Shaping a nanobody against an endospore appendage protein

The target is an endospore appendages core domain-containing protein from Bacillaceae, possibly a single domain of it. The binder is a 115-residue nanobody, numbered sequentially along its chain rather than by an antibody scheme. All structures and binding effects here are computed, not measured.

Target: MCGVYSDSGSACCPQAQIVQEEICGNINELLVAETLWEAPAGSYVSATFQVFNSASSAGSIVTAGDVVLTALPGNTVSESVNNPTLFTVTTLAGITGTYCITLYKRVLA

Starting design: EVQLVESGGGLVQAGESLRLSCAASGSSGIIEQGGWYRQPPGKQREGVAAIVSSGWTSYAESVKGRFAISKANAKNTVYLQMNSLRPEDTAVYYCKVQLGSTSYWGQGTQVTVSS

Backbone model:
Amino acid sequence: MCGVYSDSGSACCPQAQIVQEEICGNINELLVAETLWEAPAGSYVSATFQVFNSASSAGSIVTAGDVVLTALPGNTVSESVNNPTLFTVTTLAGITGTYCITLYKRVLA
Amino acid sequence: EVQLVESGGGLVQAGESLRLSCAASGSSGIIEQGGWYRQPPGKQREGVAAIVSSGWTSYAESVKGRFAISKANAKNTVYLQMNSLRPEDTAVYYCKVQLGSTSYWGQGTQVTVSS
Repeated sequence: MCGVYSDSGSACCPQAQIVQEEICGNINELLVAETLWEAPAGSYVSATFQVFNSASSAGSIVTAGDVVLTALPGNTVSESVNNPTLFTVTTLAGITGTYCITLYKRVLA
Repeated sequence: EVQLVESGGGLVQAGESLRLSCAASGSSGIIEQGGWYRQPPGKQREGVAAIVSSGWTSYAESVKGRFAISKANAKNTVYLQMNSLRPEDTAVYYCKVQLGSTSYWGQGTQVTVSS
């Protein structure tokens, strides 16, 4: 960290900013390892993946990739990870659901 | 260079059975999620069955009770047992599997059910 307390004549580091991006969408039934989002390694610092499974759904929504989540009908599940690259979903018959991905990346201002 | 090899398709009479296989080669990982889609003549591709790493399975309503999906991790293979076949099951069947960070499609295998 470029800090005031280490003021030994060092040049100040560029100030980094964290930029938030959000991607949401619908989840259809009968998907097999369907990629909802992907990115090259190092593209993002962290992400929170969230899945909502409608209470009317006939079964679970299962994710894979950086997070492995199982959403039962009527539930929302989420998990945060560092350095995300892949988010896939597999759904059962009779599924209605949604997903949201909150992504954070570092940029120099 | 992961390759999926589908087999087991063909021409059968209504009421008969077929077993489709989808074997992954060229990967050091195991199949984490897998399943089958089919594309009937002149129609859009549709999901048929899915299996996930926990052992959960799911099926399209039109095939429930007749089809069974399974996987053999030691062989890196996903299977679809299709019983009591009907003419409307005629389609090109595609396997799709997730190995590690990548999903792969099979080449497709024709299943034709004659009345």

The site spans strands and loops of the target, including Leu30 to Thr35, Ser60, Val62, Ala64, Gly65, Leu86, Thr88, Thr90, Leu92 and Ala93. These offer small or hydrophobic side chains, hydroxyl groups and the acidic Glu34. The nanobody meets them with its three binding loops, CDR1 to CDR3, and its framework Tyr37. Every mutation is in the binder and is made on the best design so far, initially the starting design.

Round 1. Following G35Y in CDR1, how does predicted binding compare with that of the starting design?

Result: It is worse, and Gly35 stays. The glycine only grazes target Val32, and the tyrosine variant has no reliable pose. There is probably too little room for a ring.

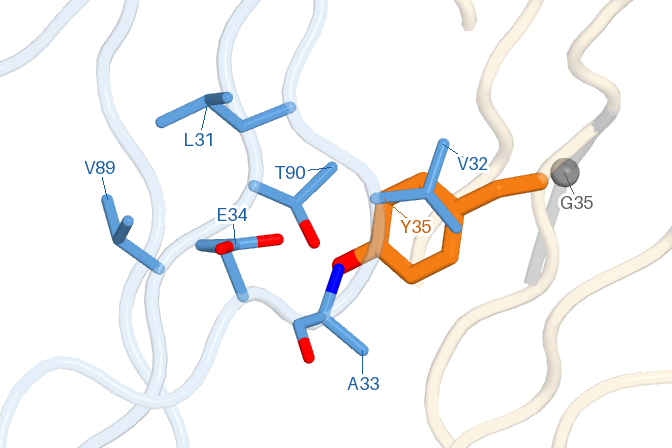
G35Y laid onto the earlier pose near target Val32, Ala33 and Glu34, with the old side chain gray, the new one orange and target residues blue. Each close-up shows one of several predicted models, with close polar atoms joined by dashes; the discussion ignores those that don't recur across predictions.

Round 2. Does S101L in CDR3 undermine what the starting design does well?

Result: No, it is predicted to build on it, and becomes the best design so far. Ser101 hardly reaches target Leu86, whereas leucine rests against target Gly65. A longer side chain plausibly covers the backbone that this glycine leaves exposed. The gain comes despite binder Trp56 loosening from target Ser60.

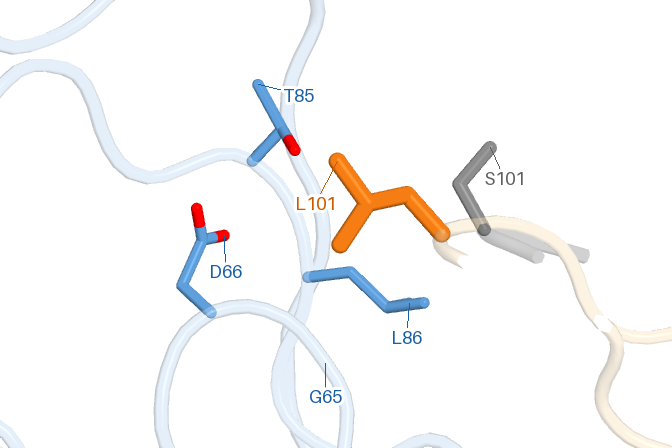
S101L with target Gly65, Asp66, Thr85 and Leu86.

Round 3. What does Q33Y+W56L+Q98Y+L101V, spanning all three loops, do to binding?

Result: It impairs predicted binding and is dropped. Binder Gln33 hydrogen-bonds to target Thr88, Thr90 and the Val62 backbone, while Tyr33 merely packs on Val62 and Ala64. Binder Tyr98 trades glutamine's bond to target Thr88 for one to the Gly65 backbone. Leu56 settles on target Leu92, but Val101 loses the packing on Gly65. Abandoning the threonine hydroxyls is a plausible cost, though no mutation is isolated.

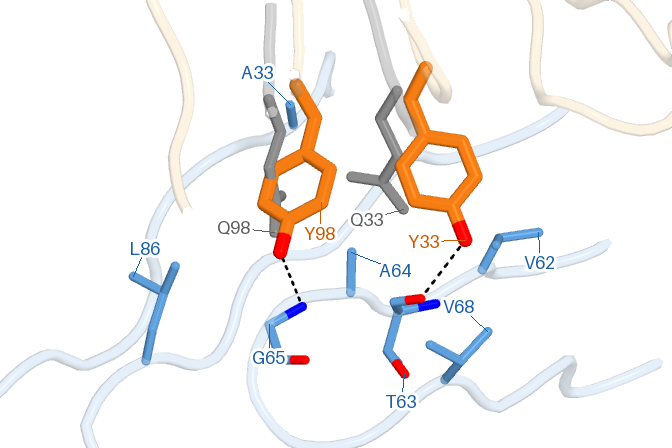
Q33Y and Q98Y with target Ala33, Val62, Ala64 and Gly65.

Round 4. If Q33E is made in CDR1, does binding suffer?

Result: Yes, it is predicted to suffer, so Gln33 stays. Glutamate loses the glutamine's hydrogen bonds and only skims target Val62, Ala64 and Thr90. It has the same shape but cannot donate a hydrogen bond, which likely matters in this pose.

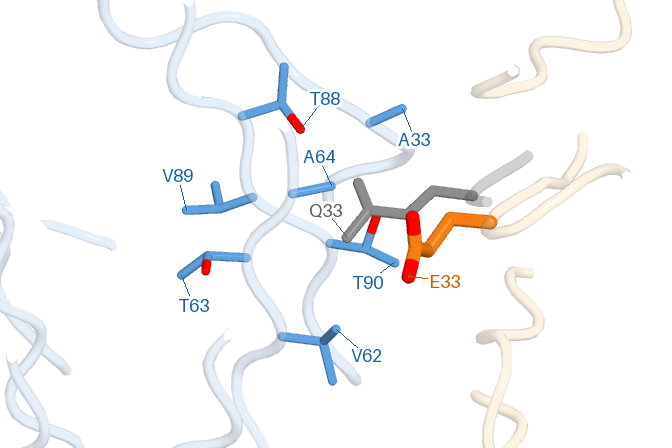
Q33E with target Val62, Ala64, Thr88 and Thr90.

Round 5. Following A50V+T57I+Q98S+S103Y in CDR2 and CDR3, how does the binder compare with the best design so far?

Result: Predicted binding is far worse, and the set is discarded. Beforehand, binder Ala50 packs on target Val32 and Thr57 brushes Leu92, while binder Gln98 and Ser103 hydrogen-bond to target Thr88 and Thr35. The variant cannot be placed with confidence, so crowding at position 50 and lost polar contacts remain guesses.

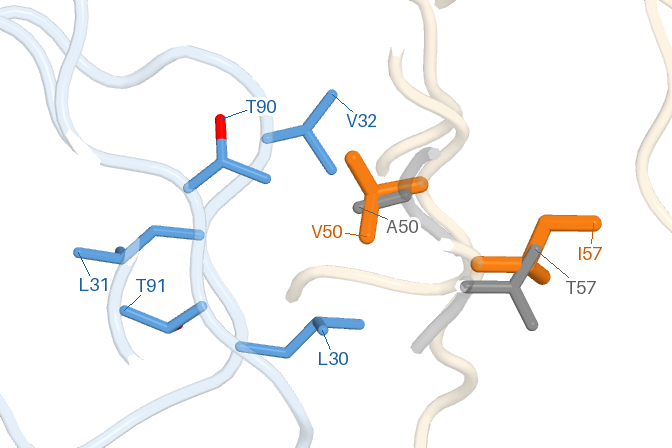
A50V and T57I with target Leu30, Val32, Thr90 and Thr91.

Round 6. Does V52L in CDR2 undermine the best design so far?

Result: Yes, predicted binding falls sharply, and the mutation is not kept. Val52 packs on target Thr90, and with leucine no dependable pose emerges. The longer side chain may not fit among its present neighbours.

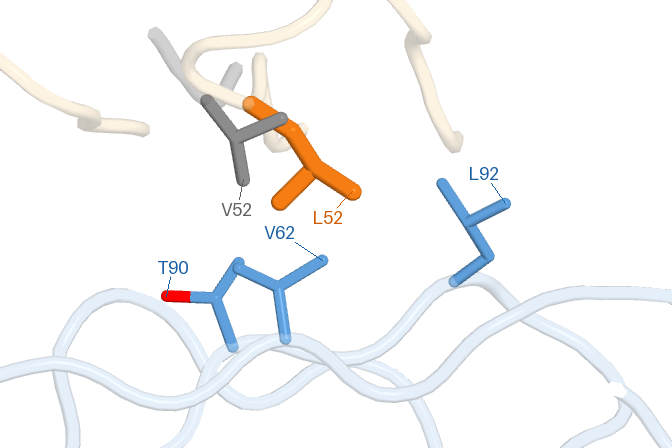
V52L with target Val62, Thr90 and Leu92.

Round 7. What does V52L+W56E+S58G+L101N, in CDR2 and CDR3, do to binding?

Result: It enhances predicted binding, and all four mutations carry forward. Leu52 now spans target Val62, Thr90 and Leu92, a largely nonpolar patch that suits it. Glu56 packs on target Leu92 and hydrogen-bonds to Ser60, both of which tryptophan only grazed. Gly58 gives up serine's packing on target Leu92 and its bond to the Ala93 backbone, while Asn101 still covers Gly65.

Elsewhere, binder Ala50 gains target Leu30, and binder Gln33 is left simply packing on Thr90. Since V52L alone fares badly, its companions evidently change the setting, perhaps because smaller residues at 56 and 58 let the loop reseat.

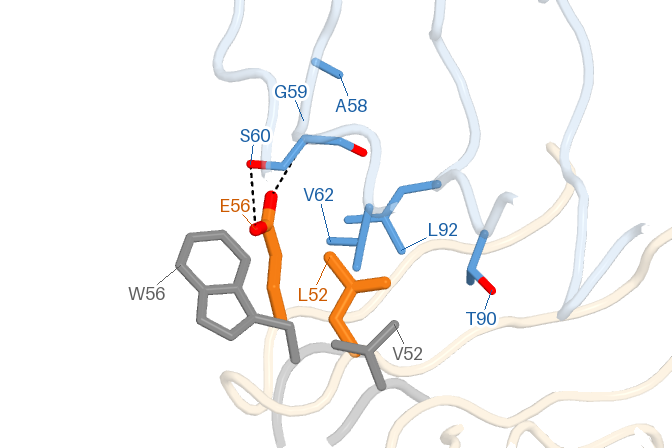
V52L and W56E with target Ser60, Val62, Thr90 and Leu92.

Round 8. If G58A is made in CDR2, does binding suffer?

Result: Yes, heavily in the prediction, so Gly58 stays. Glycine lies lightly against target Leu30, Leu92 and Ala93. Alanine packs on the latter two, but binder Ala50 loses target Leu30. In this arrangement even a methyl group may hold the loop away, or the backbone may need glycine's flexibility.

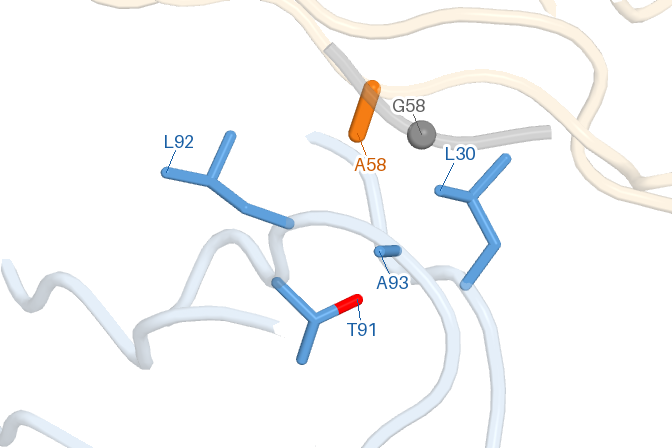
G58A with target Leu30, Thr91, Leu92 and Ala93.

Round 9. Following Q33T in CDR1, how does the binder compare with the best design so far?

Result: Its predicted binding is worse, and Gln33 is retained. Both residues pack on target Thr90. Binder Tyr59 and Lys96 gain hydrogen bonds to the target backbone, but Ala50 loses target Leu30 and Gln98 loses target Ala64. The short, branched threonine may shift the fit unfavorably.

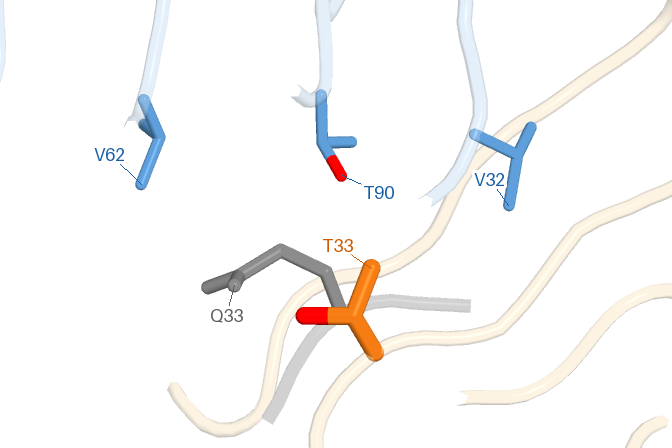
Q33T with target Val32, Val62 and Thr90.

Round 10. Does S103P in CDR3 undermine the best design so far?

Result: No, it is predicted to improve on it, and Pro103 carries forward. Serine by now makes only glancing contact with target Ala33 and Thr35. Proline packs on Ala33 and Thr88, whose methyl groups suit its ring, and may also stiffen the loop. Binder Lys96 exchanges its salt bridge to target Glu34 for a hydrogen bond to the Val32 backbone.

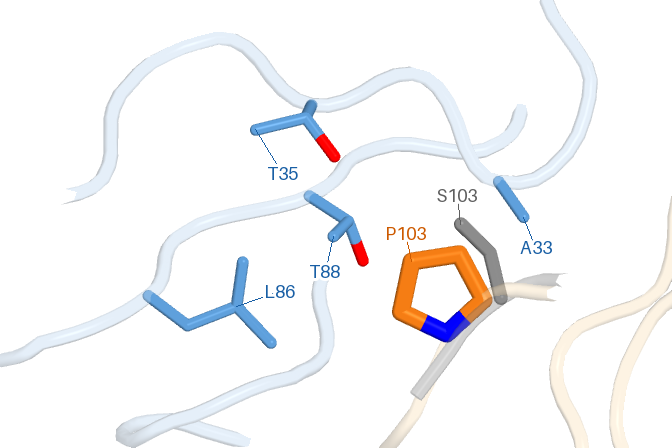
S103P with target Ala33, Thr35, Leu86 and Thr88.

Round 11. What does Q33E in CDR1 do to binding on this background?

Result: It leaves predicted binding about unchanged, and Gln33 stays. Glutamine packs on target Thr90, and glutamate packs on both Thr90 and Val62. Unlike in round 4, the glutamine has no hydrogen bonds to lose, so a matching shape seems to suffice.

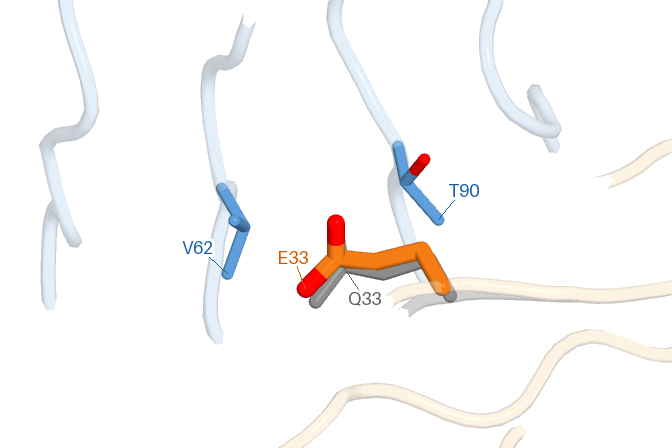
Q33E with target Val62 and Thr90.

Round 12. If A50F+T57W+Q98M+N101A is made in CDR2 and CDR3, does binding suffer?

Result: Yes, the predicted loss is large, and the set is dropped. Beforehand, binder Ala50 packs on target Leu30, Thr57 grazes Leu92, Gln98 bonds to Thr88 and Asn101 covers Gly65. No trustworthy pose remains. The aromatic rings may crowd CDR2, and methionine cannot replace the amide's hydrogen bond, but these causes cannot be separated.

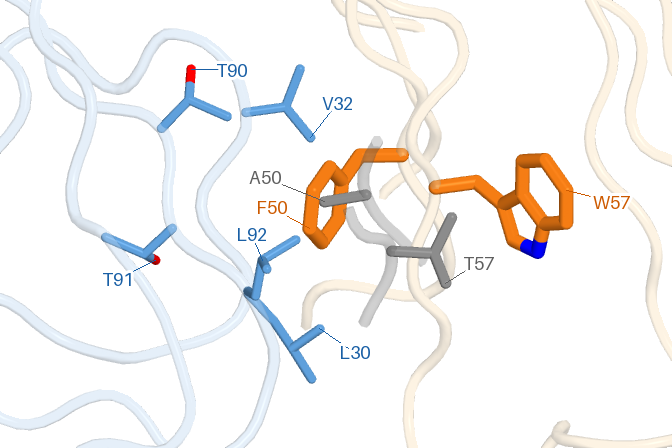
A50F and T57W with target Leu30, Val32, Thr90 and Leu92.

Round 13. Following L52I+Y59R+K96H+V97W in CDR2 and CDR3, how does the binder compare with the best design so far?

Result: Predicted binding is much worse, and none is kept. Ile52 holds target Val62 and Leu92 but misses Thr90. His96 touches target Ala33 without lysine's hydrogen bonds to the Val32 and Ala33 backbone. Arg59 stays as peripheral as the tyrosine, and Trp97 finds no steady contact. Binder Gln98 also loses its bond to target Thr88, so the damage looks shared.

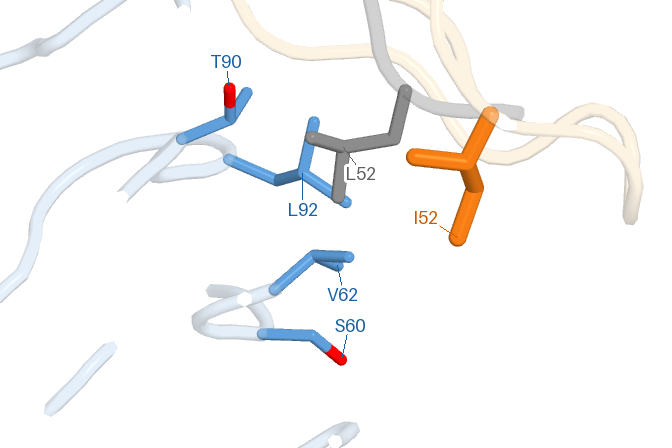
L52I with target Ser60, Val62, Thr90 and Leu92.

Round 14. Does Q33L in CDR1 undermine the best design so far?

Result: Yes, predicted binding weakens, so Gln33 stays. Leucine packs on target Thr90 as glutamine does, but binder Ala50 loses target Leu30. The local contacts do not explain the decline, though leucine, like threonine, branches closer to the backbone than glutamine or glutamate.

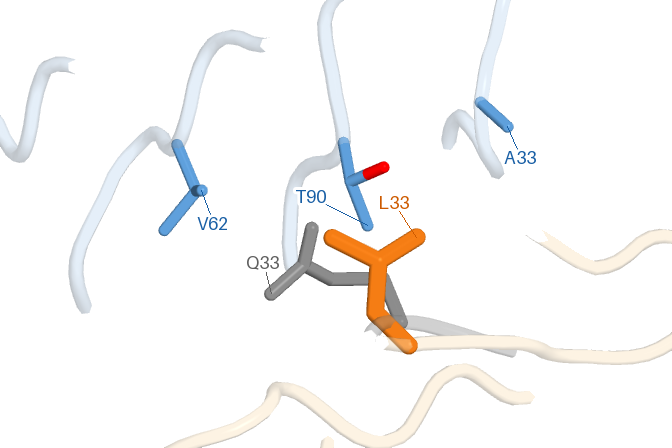
Q33L with target Ala33, Val62 and Thr90.

Round 15. What does Q33K+L52I+N101Y+P103S, across all three loops, do to binding?

Result: It greatly impairs predicted binding and is discarded. Lys33 adds target Val62, and Tyr101 packs on target Gly65, Asp66 and Leu86 while hydrogen-bonding to Asp66 and the Gly65 backbone. However, Ile52 keeps only target Leu92, and Ser103 loses proline's packing on Ala33 and Thr88. Gains at the edge, even with binder Lys96 regaining its salt bridge, apparently cannot offset the lost packing.

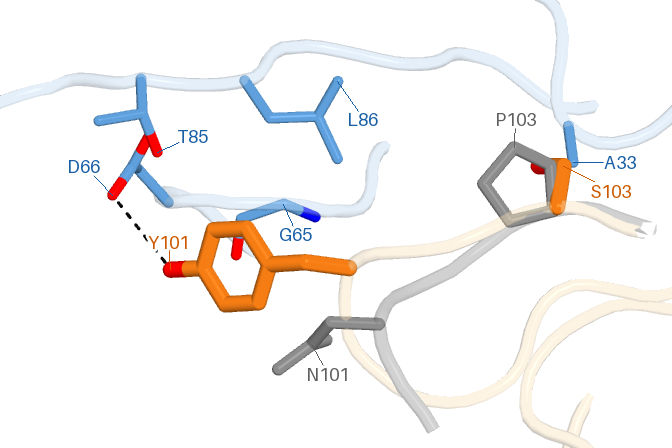
N101Y and P103S, with the old binder laid onto the new pose, beside target Ala33, Gly65, Asp66 and Leu86.

Round 16. If A50I+L52V+T57S+G58D is made in CDR2, does binding suffer?

Result: Yes, severely in the prediction, and the set is dropped. Ile50 leaves target Leu30 for Val32, Thr90 and Leu92, while Val52 scarcely reaches the patch that leucine fills. Ser57 has no steady contact, and Asp58 packs on target Leu92 and Ala93, bonding to the Ala93 backbone. Binder Tyr37 loses its hydrogen bond to target Glu34, although Lys96 regains the salt bridge. Extra bulk at 50 and 58 may displace the binder, consistent with G58A.

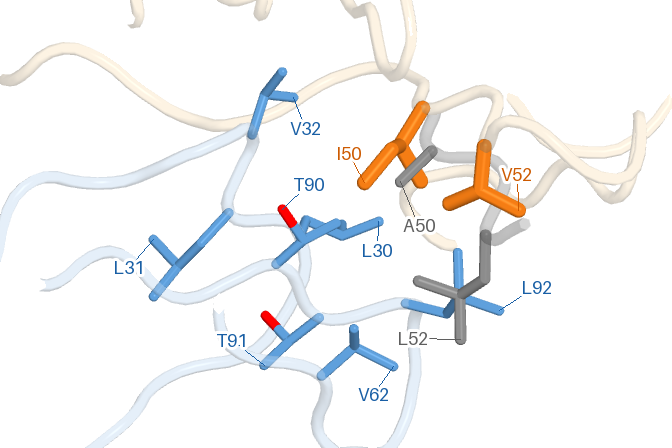
A50I and L52V with target Leu30, Val32, Val62, Thr90 and Leu92.

Round 17. Following K96I in CDR3, how does the binder compare with the best design so far?

Result: It is predicted to bind worse, and Lys96 stays. Lysine lies along target Val32 and Ala33 and hydrogen-bonds to their backbone. Isoleucine keeps only the Val32 packing, and binder Ala50 loses target Leu30. The position seems to need both lysine's reach and its amino group.

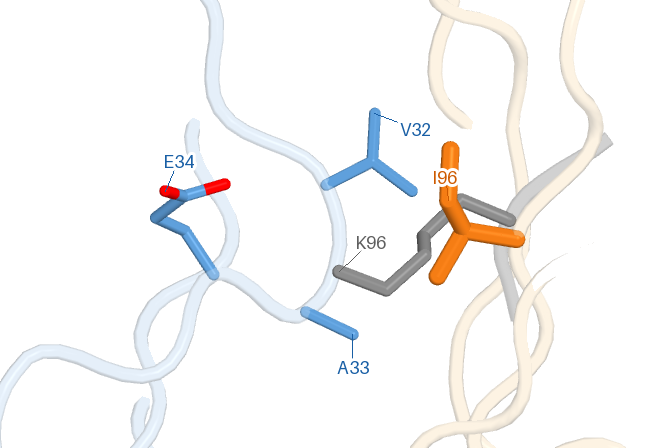
K96I with target Val32, Ala33 and Glu34.

The best design overall comes from round 10 and differs from the start by V52L+W56E+S58G+S101N+S103P. It is predicted to bind far better than the starting design, with a confidently modelled interface.

Final design: EVQLVESGGGLVQAGESLRLSCAASGSSGIIEQGGWYRQPPGKQREGVAAILSSGETGYAESVKGRFAISKANAKNTVYLQMNSLRPEDTAVYYCKVQLGNTPYWGQGTQVTVSS

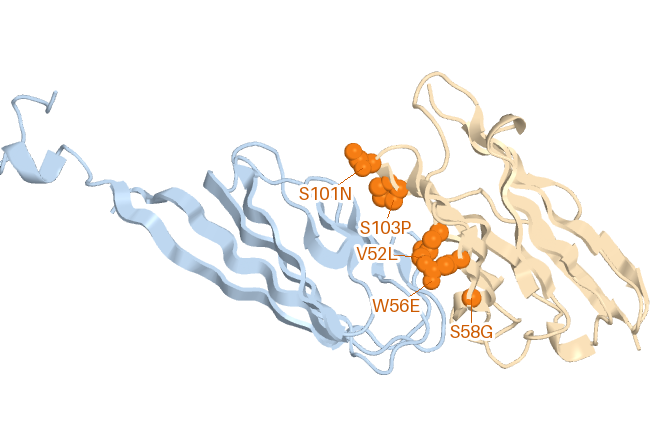
The whole final complex, with the target pale blue, the binder pale orange and side chains that differ from the start shown as orange spheres.

Against this target, the predictions favor close packing on shallow nonpolar patches, combined with hydrogen bonds to exposed backbone. In CDR2, they favor Leu52 across target Val62, Thr90 and Leu92, in the company of Glu56 and Gly58, with a small Ala50 against target Leu30. Binder Lys96 engages the backbone of target Val32 and Ala33, and its salt bridge to Glu34 appears dispensable. Binder Tyr37 contacts target Val32 and Glu34 throughout the final model, but its contribution is untested.

The predictions also favor proline at 103 against target Ala33 and Thr88, a side chain at 101 that covers target Gly65, and glutamine at 33 beside target Thr90, with glutamate comparable in the final setting. Gln98 supplies a hydrogen bond to target Thr88, though it is never changed alone.

They disfavor tyrosine at 35, threonine or leucine at 33, isoleucine at 96, Leu52 without its companions, and even alanine at 58 once Leu52 is in place. Larger residues at 50 and isoleucine at 52 also fare badly, but only within combinations, so those warnings are less certain.